# Tuning a helical minibinder against an archaeal SCP2 domain

A methionine sits on a helix of the target, an SCP2 domain-containing protein from Archaea, with arginines close by on either side. With a neighbouring tyrosine and isoleucine, it forms a greasy patch edged with positive charge.

Target sequence: MTMEAKIQELIDKCNNKMAENEEMRKEVESLKKVFNFDLDTEKYSMKLENAKIGDFKPEFAEDADVVVTTTPEYFEQLLSGDLRPMRAYITKKITIKGKIQDLMFLKKFF

Starting binder sequence: SRETRDQFREAEGELSVIVFRLFRARKRAGKKDRKEINKALLDLEDLDNEMREAVASSAEDAEPRFQRLRREFLREVRRTRRLLRRL

Here is the predicted structure of the unmutated complex.
């Protein structure tokens, strides 16, 4: 399974949970954030808007609010939960342009 | 329970505010203070994840475990507030 396919599956699971949980949706429905993930050999972007993660594609968005730079290996660990965002940031396994709080917020829903 | 979920939501709000303050302080901090701030951030992240796991759990001991973690979280928030006043 490709990295893109893995991410899409996680996005689908996250969106299904949000659709079924009104309280969760209300926590995030006012947020609008665009994320770029620069994994050196791979590129991804996605958008959090209206309590839903969408616009997922294997390219950068032009006006991202947050740019996360890391490796495919560390990114997989972030997705699996083996690596937590704060520890990754502090130990320099990821770098971030923008607010790390937005990445932490995004990760809560995966 | 609904009470547990409400308490967790409240804790998430407190966490969001204090993490923001810690990052602002971190940008200006020298080496020693940055180390203290990093420890606070990591401790808070660990407690947040443990509380989230407890809230999502159907295990018999999940509720008492959440309440213990929440008390520990609030102690860490107080310790962090004292750190931030000093900085």
């Amino acid at each position: 399974m490709t990295m893109e396919a893995k991410i899409q599956e996680l996005i689908d699971k996250c969106n299904n949970k949000m659709a079924e949980n009104e309280e969760m949706r209300k926590e995030v429905e006012s947020l609008k954030k665009v994320f770029n993930f620069d994994l050196d050999t791979e590129k991804y972007s996605m958008k959090l808007e209206n309590a839903k993660i969408g616009d997922f594609k294997p390219e950068f968005a032009e006006d991202a609010d947050v740019v996360v730079t890391t490796t495919p290996e560390y990114f997989e660990q972030l997705l699996s939960g083996d690596l937590r965002p704060m520890r990754a940031y502090i130990t320099k396994k990821i770098t971030i342009k923008g607010k790390i709080q937005d990445l932490m917020f995004l990760k809560k829903f995966f | 329970s609904r009470e547990t979920r409400d308490q967790f939501r409240e804790a998430e709000g407190e966490l969001s505010v204090i993490v923001f303050r810690l990052f602002r302080a971190r940008k200006r901090a020298g080496k020693k203070d940055r180390k203290e701030i990093n420890k606070a951030l990591l401790d808070l992240e660990d407690l947040d994840n443990e509380m989230r796991e407890a809230v999502a759990s159907s295990a018999e001991d999940a509720e008492p475990r959440f309440q213990r973690l929440r008390r520990e979280f609030l102690r860490e928030v107080r310790r962090t507030r004292r750190l931030l006043r000093r900085l």

The 87-residue binder began with Leu41, Leu42 and Glu45 of its second helix, and Phe23 of its first, gathered around that methionine, the target's Met86. All structures and outcomes here were computed, not measured. Each round mutated the best design so far, called the incumbent.

## Round 1: F23W and L41K

Binder Phe23 rested against target Met86, Tyr89 and Ile100, and binder Leu41 against target Met86 and Ile90. With both mutations, predicted binding fell sharply, and the incumbent stayed. No reliable pose emerged. Burying lysine's charge was a plausible cause, though the pair could not be separated here.

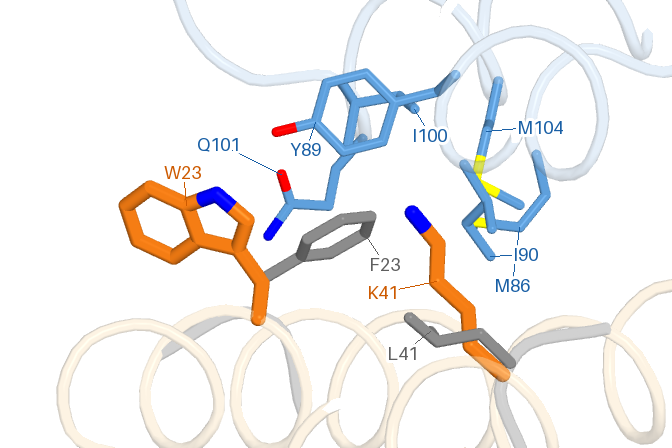
F23W and L41K laid onto the earlier pose near target Met86, Tyr89, Ile90 and Ile100, with old side chains gray, new ones orange and target residues blue. Dashes in these pictures mark polar contacts in a single prediction; the discussion ignores those that don't recur across predictions.

## Round 2: F20I and L42H

Phe20, on the binder's first helix, grazed target Gln101, while binder Leu42 lay against target Met86, Arg87 and Ile90. Compared with the incumbent, the variant was predicted to bind far worse and was dropped. It could not be placed with confidence, perhaps because polar histidine suited the greasy patch poorly.

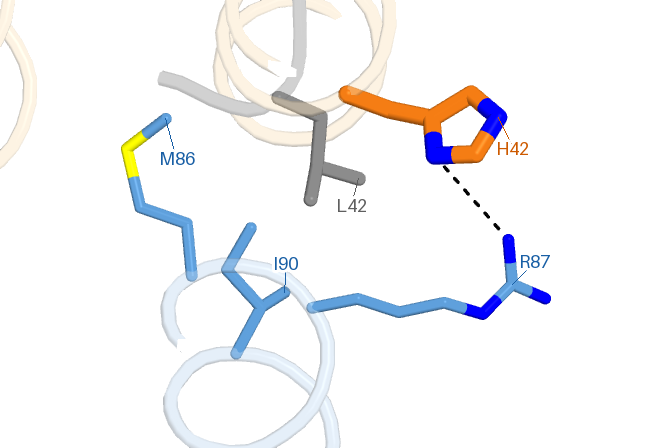
L42H beside target Met86, Arg87 and Ile90.

## Round 3: E12K and E45L

Glu12, on the binder's first helix, brushed target Lys108. Binder Glu45 leaned on target Arg84 and Met86 and hydrogen-bonded to the backbone of Met86 and Arg87. Modelled affinity was reduced, so neither mutation was kept.

The pose shifted: Lys12 had no steady partner, and Leu45 touched only target Met86. Binder Phe20 and Phe23 gained packing, but this apparently could not repay the lost hydrogen bonds and binder Asp46's broken salt bridge to target Arg84.

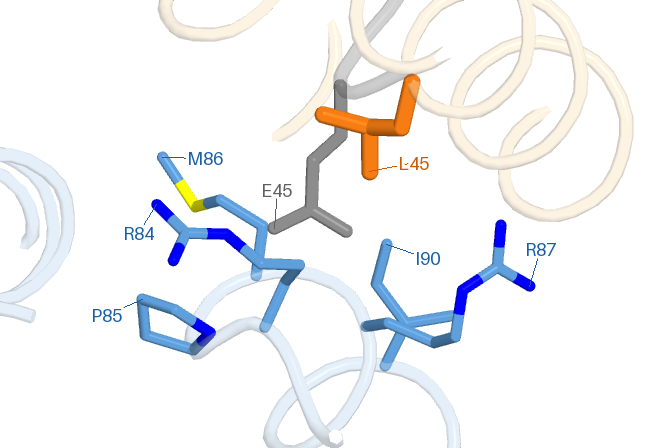
E45L beside target Arg84, Pro85, Met86 and Arg87.

## Round 4: R24K

Arg24, on the binder's first helix, had no lasting contact with the target. With lysine introduced, the predicted verdict for binding was no change, and the incumbent stayed. Lysine likewise found no partner and preserved the charge.

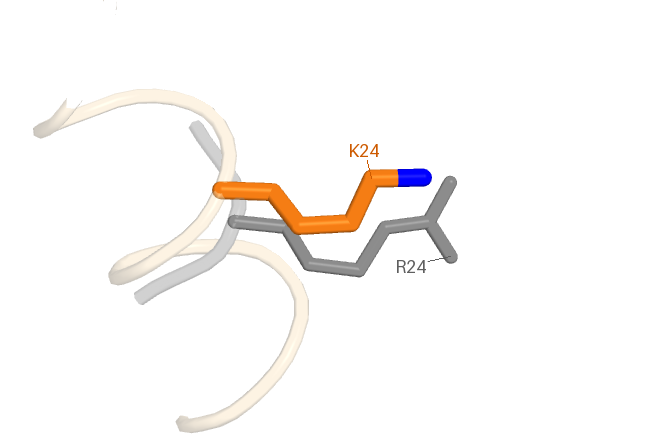
R24K, with no target residue near enough to draw.

## Round 5: L41A and E45Q

Binder Leu41 covered target Met86 and Ile90, while binder Glu45 held the target's backbone. Computed binding dropped steeply, and the pair was discarded. No trustworthy pose remained. Alanine removes hydrophobic bulk and glutamine removes charge, and either loss could have been responsible.

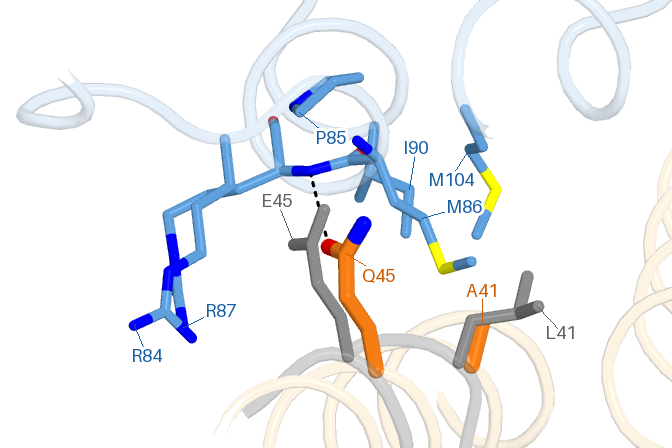
L41A and E45Q near target Arg84, Met86, Arg87 and Ile90.

## Round 6: E45Y and D46Q

Next to the backbone-bonded Glu45, binder Asp46 formed a salt bridge with target Arg84. The variant's modelled binding was judged worse than the incumbent's, and it was set aside. The binder sat differently, with Tyr45 on target Met86, Tyr89 and Ile90, and Gln46 hydrogen-bonded to target Ile100's backbone. Removing both acids probably loosened the original arrangement.

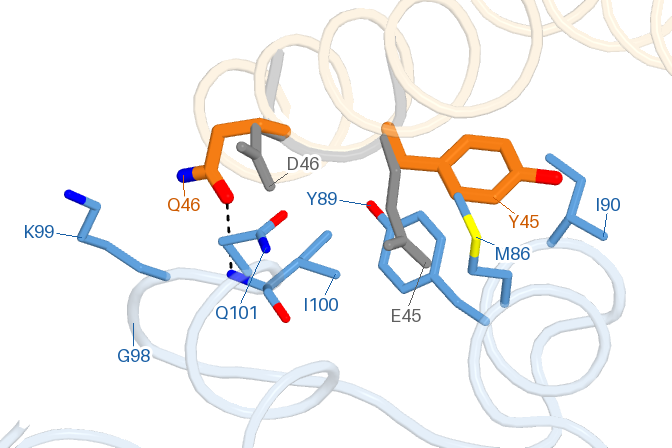
E45Y and D46Q near target Met86, Tyr89, Ile90 and Ile100, with the old binder laid onto the new pose.

## Round 7: N49E and E50D

Farther along the binder's second helix, Asn49 touched target Arg84, and Glu50 had no steady partner. Predicted affinity improved, and this variant became the incumbent. Glu49 still lay against Arg84, while Asp50 formed a salt bridge with it. Gathering negative charge around the arginine probably helped, though neither mutation was tested alone.

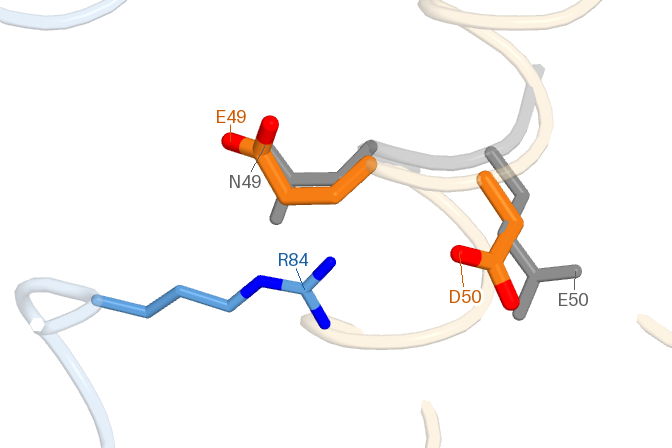
N49E and E50D beside target Arg84.

## Round 8: L41E

Binder Leu41 still nestled against target Met86 and Ile90. With glutamate there, the computed verdict was severely impaired binding, so leucine stayed. No dependable pose was found. This single mutation suggested that a charge, stripped of water against nonpolar side chains, was costly here.

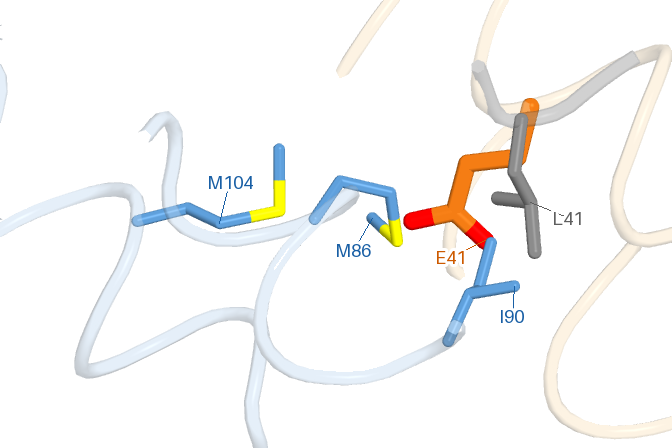
L41E laid onto the earlier pose near target Met86, Ile90 and Met104.

## Round 9: F20R and E49R

Binder Phe20 skimmed target Gln101, and binder Glu49 lay along target Arg84. Predicted binding went down, and the incumbent held. Arg20 made the same glancing contact, but Arg49 put a positive charge beside Arg84, making repulsion the likelier explanation.

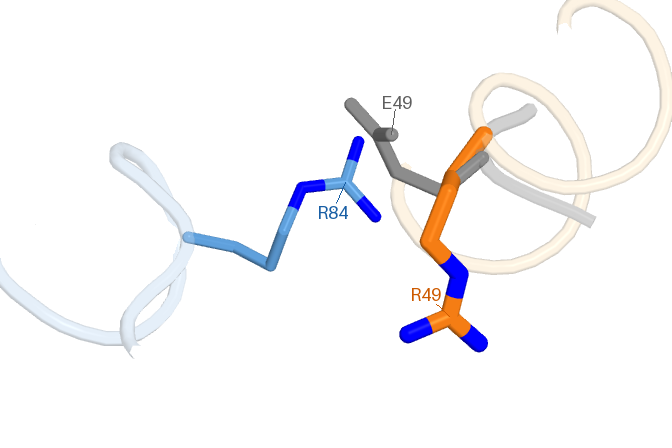
E49R beside target Arg84.

## Round 10: R9F and L42N

Arg9, on the binder's first helix, now only grazed target Glu23, while binder Leu42 met target Met86, Arg87 and Ile90. Against the incumbent, computed binding was judged far worse, and the variant was rejected.

Phe9 reached target Met24, but Asn42 kept only target Arg87. New salt bridges appeared from binder Glu45 and Glu49 to target Arg87 and Lys107, respectively, yet the lost hydrophobic packing may have outweighed them.

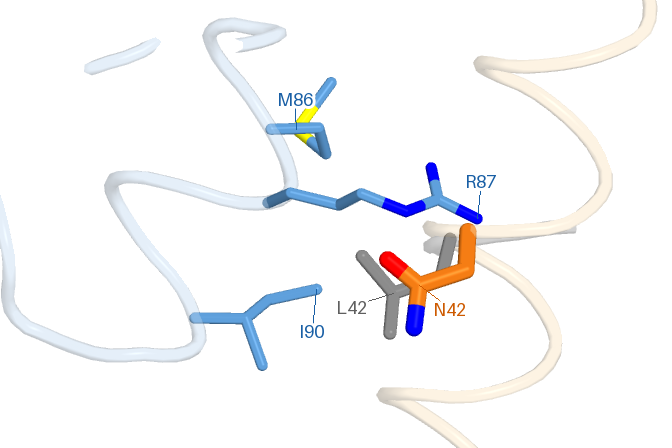
L42N beside target Met86, Arg87 and Ile90.

## Round 11: R86S

The binder's own Arg86, on its third helix, made no stable target contact. Expected affinity was essentially unchanged, and the mutation was not kept. Serine made none either, consistent with a position outside the interface.

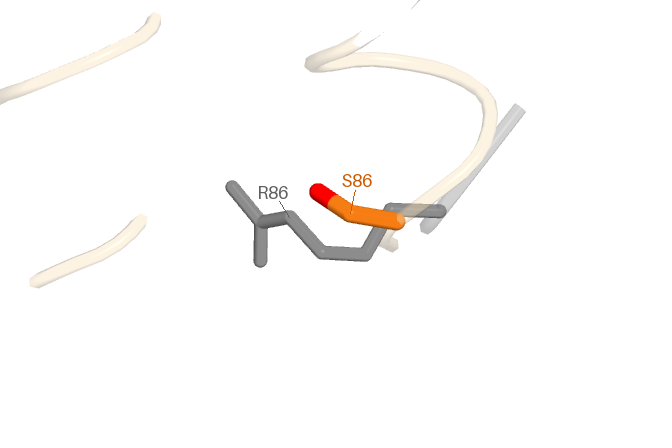
R86S, with no target residue within drawing distance.

## Round 12: F23W and D50Q

Binder Phe23 touched target Met86, Tyr89 and Ile100, and binder Asp50 paired with target Arg84. With both replaced, the modelled verdict for binding was little change, so the incumbent remained.

Trp23 hydrogen-bonded to target Tyr89 and lay against it, Gly98, Lys99 and Ile100. Binder Phe20 and Arg26 also gained packing, but Gln50 lost the salt bridge, so gains and losses may have cancelled. Tryptophan's acceptance here pointed to L41K as the trouble in round 1.

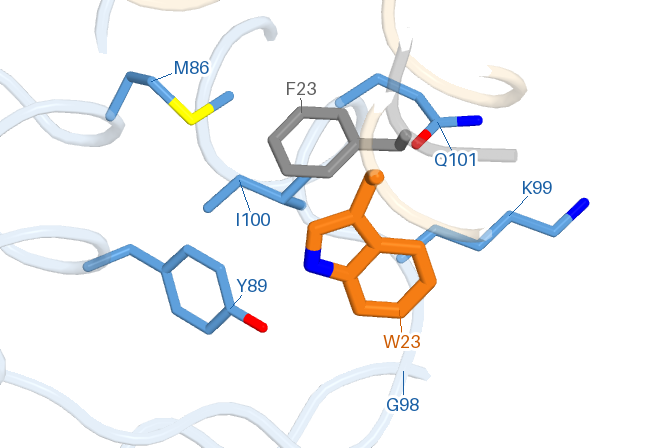
F23W among target Met86, Tyr89, Gly98, Lys99 and Ile100.

## Round 13: L41N and E53H

Binder Leu41 contacted target Met86 and Ile90, whereas Glu53, on the same binder helix, had no regular partner. Predicted binding plunged, and both mutations were dropped. The binder found no convincing pose, most likely because a polar residue had again displaced the leucine.

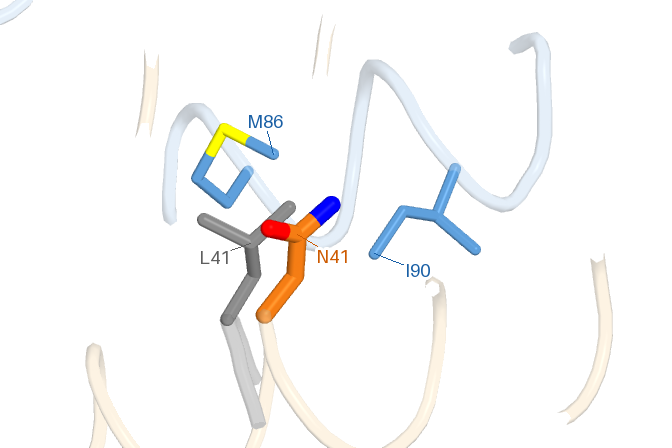
L41N beside target Met86 and Ile90.

## Round 14: V19T and L42I

Val19, on the binder's first helix, lightly touched target Met86 and Gln101, while binder Leu42 pressed on target Met86, Arg87 and Ile90. The variant's computed binding was judged better, and it became the incumbent.

Thr19 grazed Met86, Ile42 retained Arg87 and Ile90, and binder Glu45 gained contact with target Pro85. Isoleucine's different branching may have let the helix settle more snugly, but the credit could not be divided.

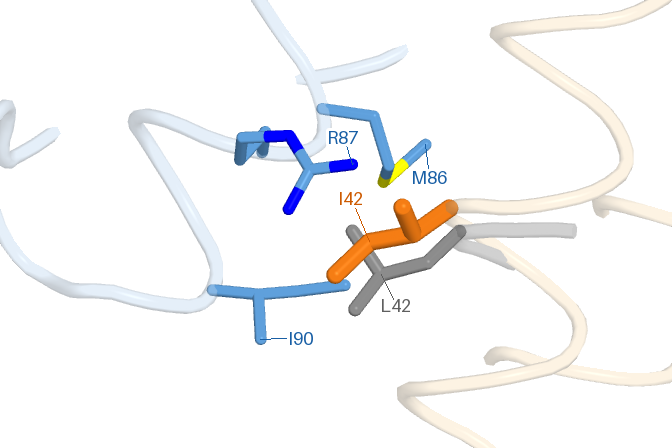
L42I beside target Met86, Arg87 and Ile90.

## Round 15: E45L

Binder Glu45 now lay against target Arg84, Pro85 and Met86, still bonded to the backbone of Met86 and Arg87. Modelled affinity was greatly reduced, so glutamate stayed. No reliable pose survived. A carboxylate can accept hydrogen bonds from the free backbone amides at the start of a helix, and leucine's inability to do so probably explained the loss.

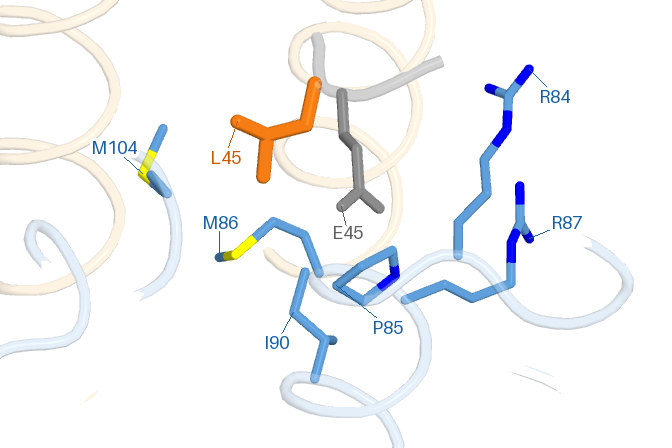
E45L near target Arg84, Pro85, Met86 and Arg87.

## Round 16: T19N

Binder Thr19 made only glancing contact with target Met86. With asparagine introduced, the predicted verdict for binding was no real change, and threonine was retained. Asn19 brushed target Met104 instead, apparently trading one marginal contact for another.

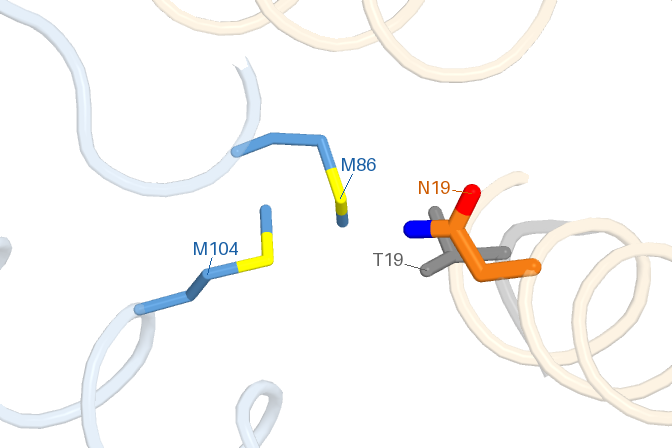
T19N near target Met86 and Met104.

## Round 17: I42E and E45K

Binder Ile42 rested on target Arg87 and Ile90, and binder Glu45 gripped the nearby target backbone. Computed binding fell heavily, leaving the incumbent in place. The variant could not be placed reliably. Lysine would face the target's arginines and glutamate its nonpolar Ile90, so both mutations were plausible culprits.

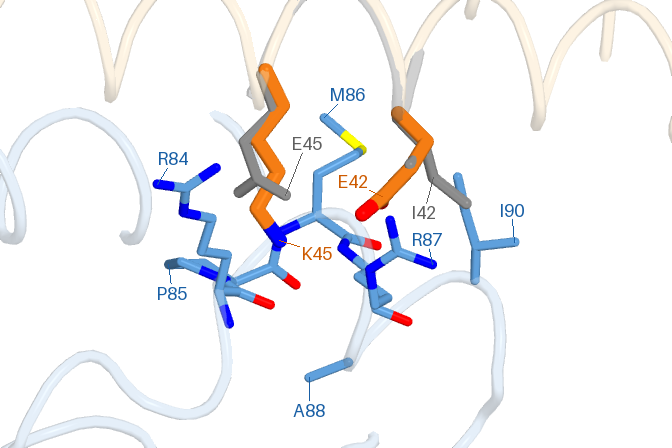
I42E and E45K laid onto the earlier pose near target Arg84, Met86, Arg87 and Ile90.

## Round 18: F23L

Binder Phe23 sat against target Met86, Tyr89, Ile100 and Gln101. Compared with the incumbent, the variant was predicted to bind better, and it took over. Leu23 gave up Tyr89 and kept the others. A smaller hydrophobic side chain may have fitted more easily, but the contacts alone did not explain the gain.

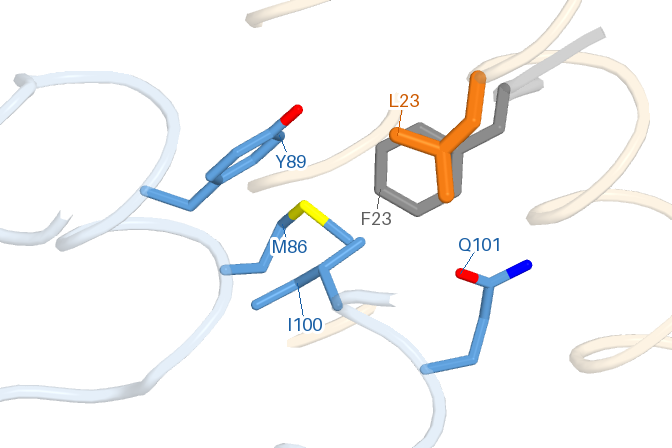
F23L among target Met86, Tyr89, Ile100 and Gln101.

## Round 19: L41M and E53W

Binder Leu41 lay on target Met86 and Ile90, and binder Glu53 remained unengaged. Predicted affinity was reduced, and the pair was not kept. Met41 had the same partners, Trp53 found none, and binder Arg9 regained a salt bridge with target Glu23, so the contacts left the decline unexplained.

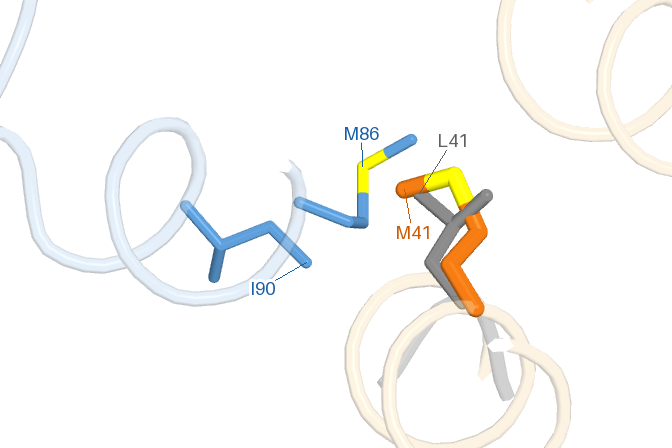
L41M beside target Met86 and Ile90.

## What this target wants

The best design came from round 18 and carried V19T, F23L, L42I, N49E and E50D. It had a confidently modelled interface and was predicted to bind far better than the start.

Final binder sequence: SRETRDQFREAEGELSVITFRLLRARKRAGKKDRKEINKALIDLEDLDEDMREAVASSAEDAEPRFQRLRREFLREVRRTRRLLRRL

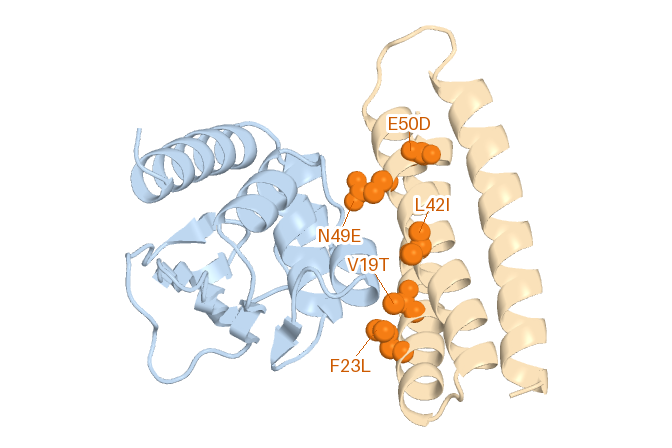
The final complex, with the target pale blue, the binder pale orange and side chains that differ from the start as orange spheres.

The predictions favored branched aliphatic side chains on the target's greasy patch: binder Leu41 on Met86 and Ile90, binder Ile42 on Arg87 and Ile90, and binder Leu23 on Met86, Ile100 and Gln101. They also favored glutamate at binder position 45, bonded to the target's backbone, and acids at 46, 49 and 50 around target Arg84. Binder Arg5, Glu12 and Arg52 added salt bridges to target Glu23, Lys108 and Glu27, respectively, though their worth was never isolated. Binder positions 19, 24 and 86 tolerated the mutations tried.

The predictions argued against charged, polar or very small residues at binder position 41, polar or charged ones at 42, every replacement tried for Glu45, and positive charge facing target Arg84. Many of these lessons rested on paired mutations, and the firmest warnings, backed by single ones, were to keep Leu41 and Glu45.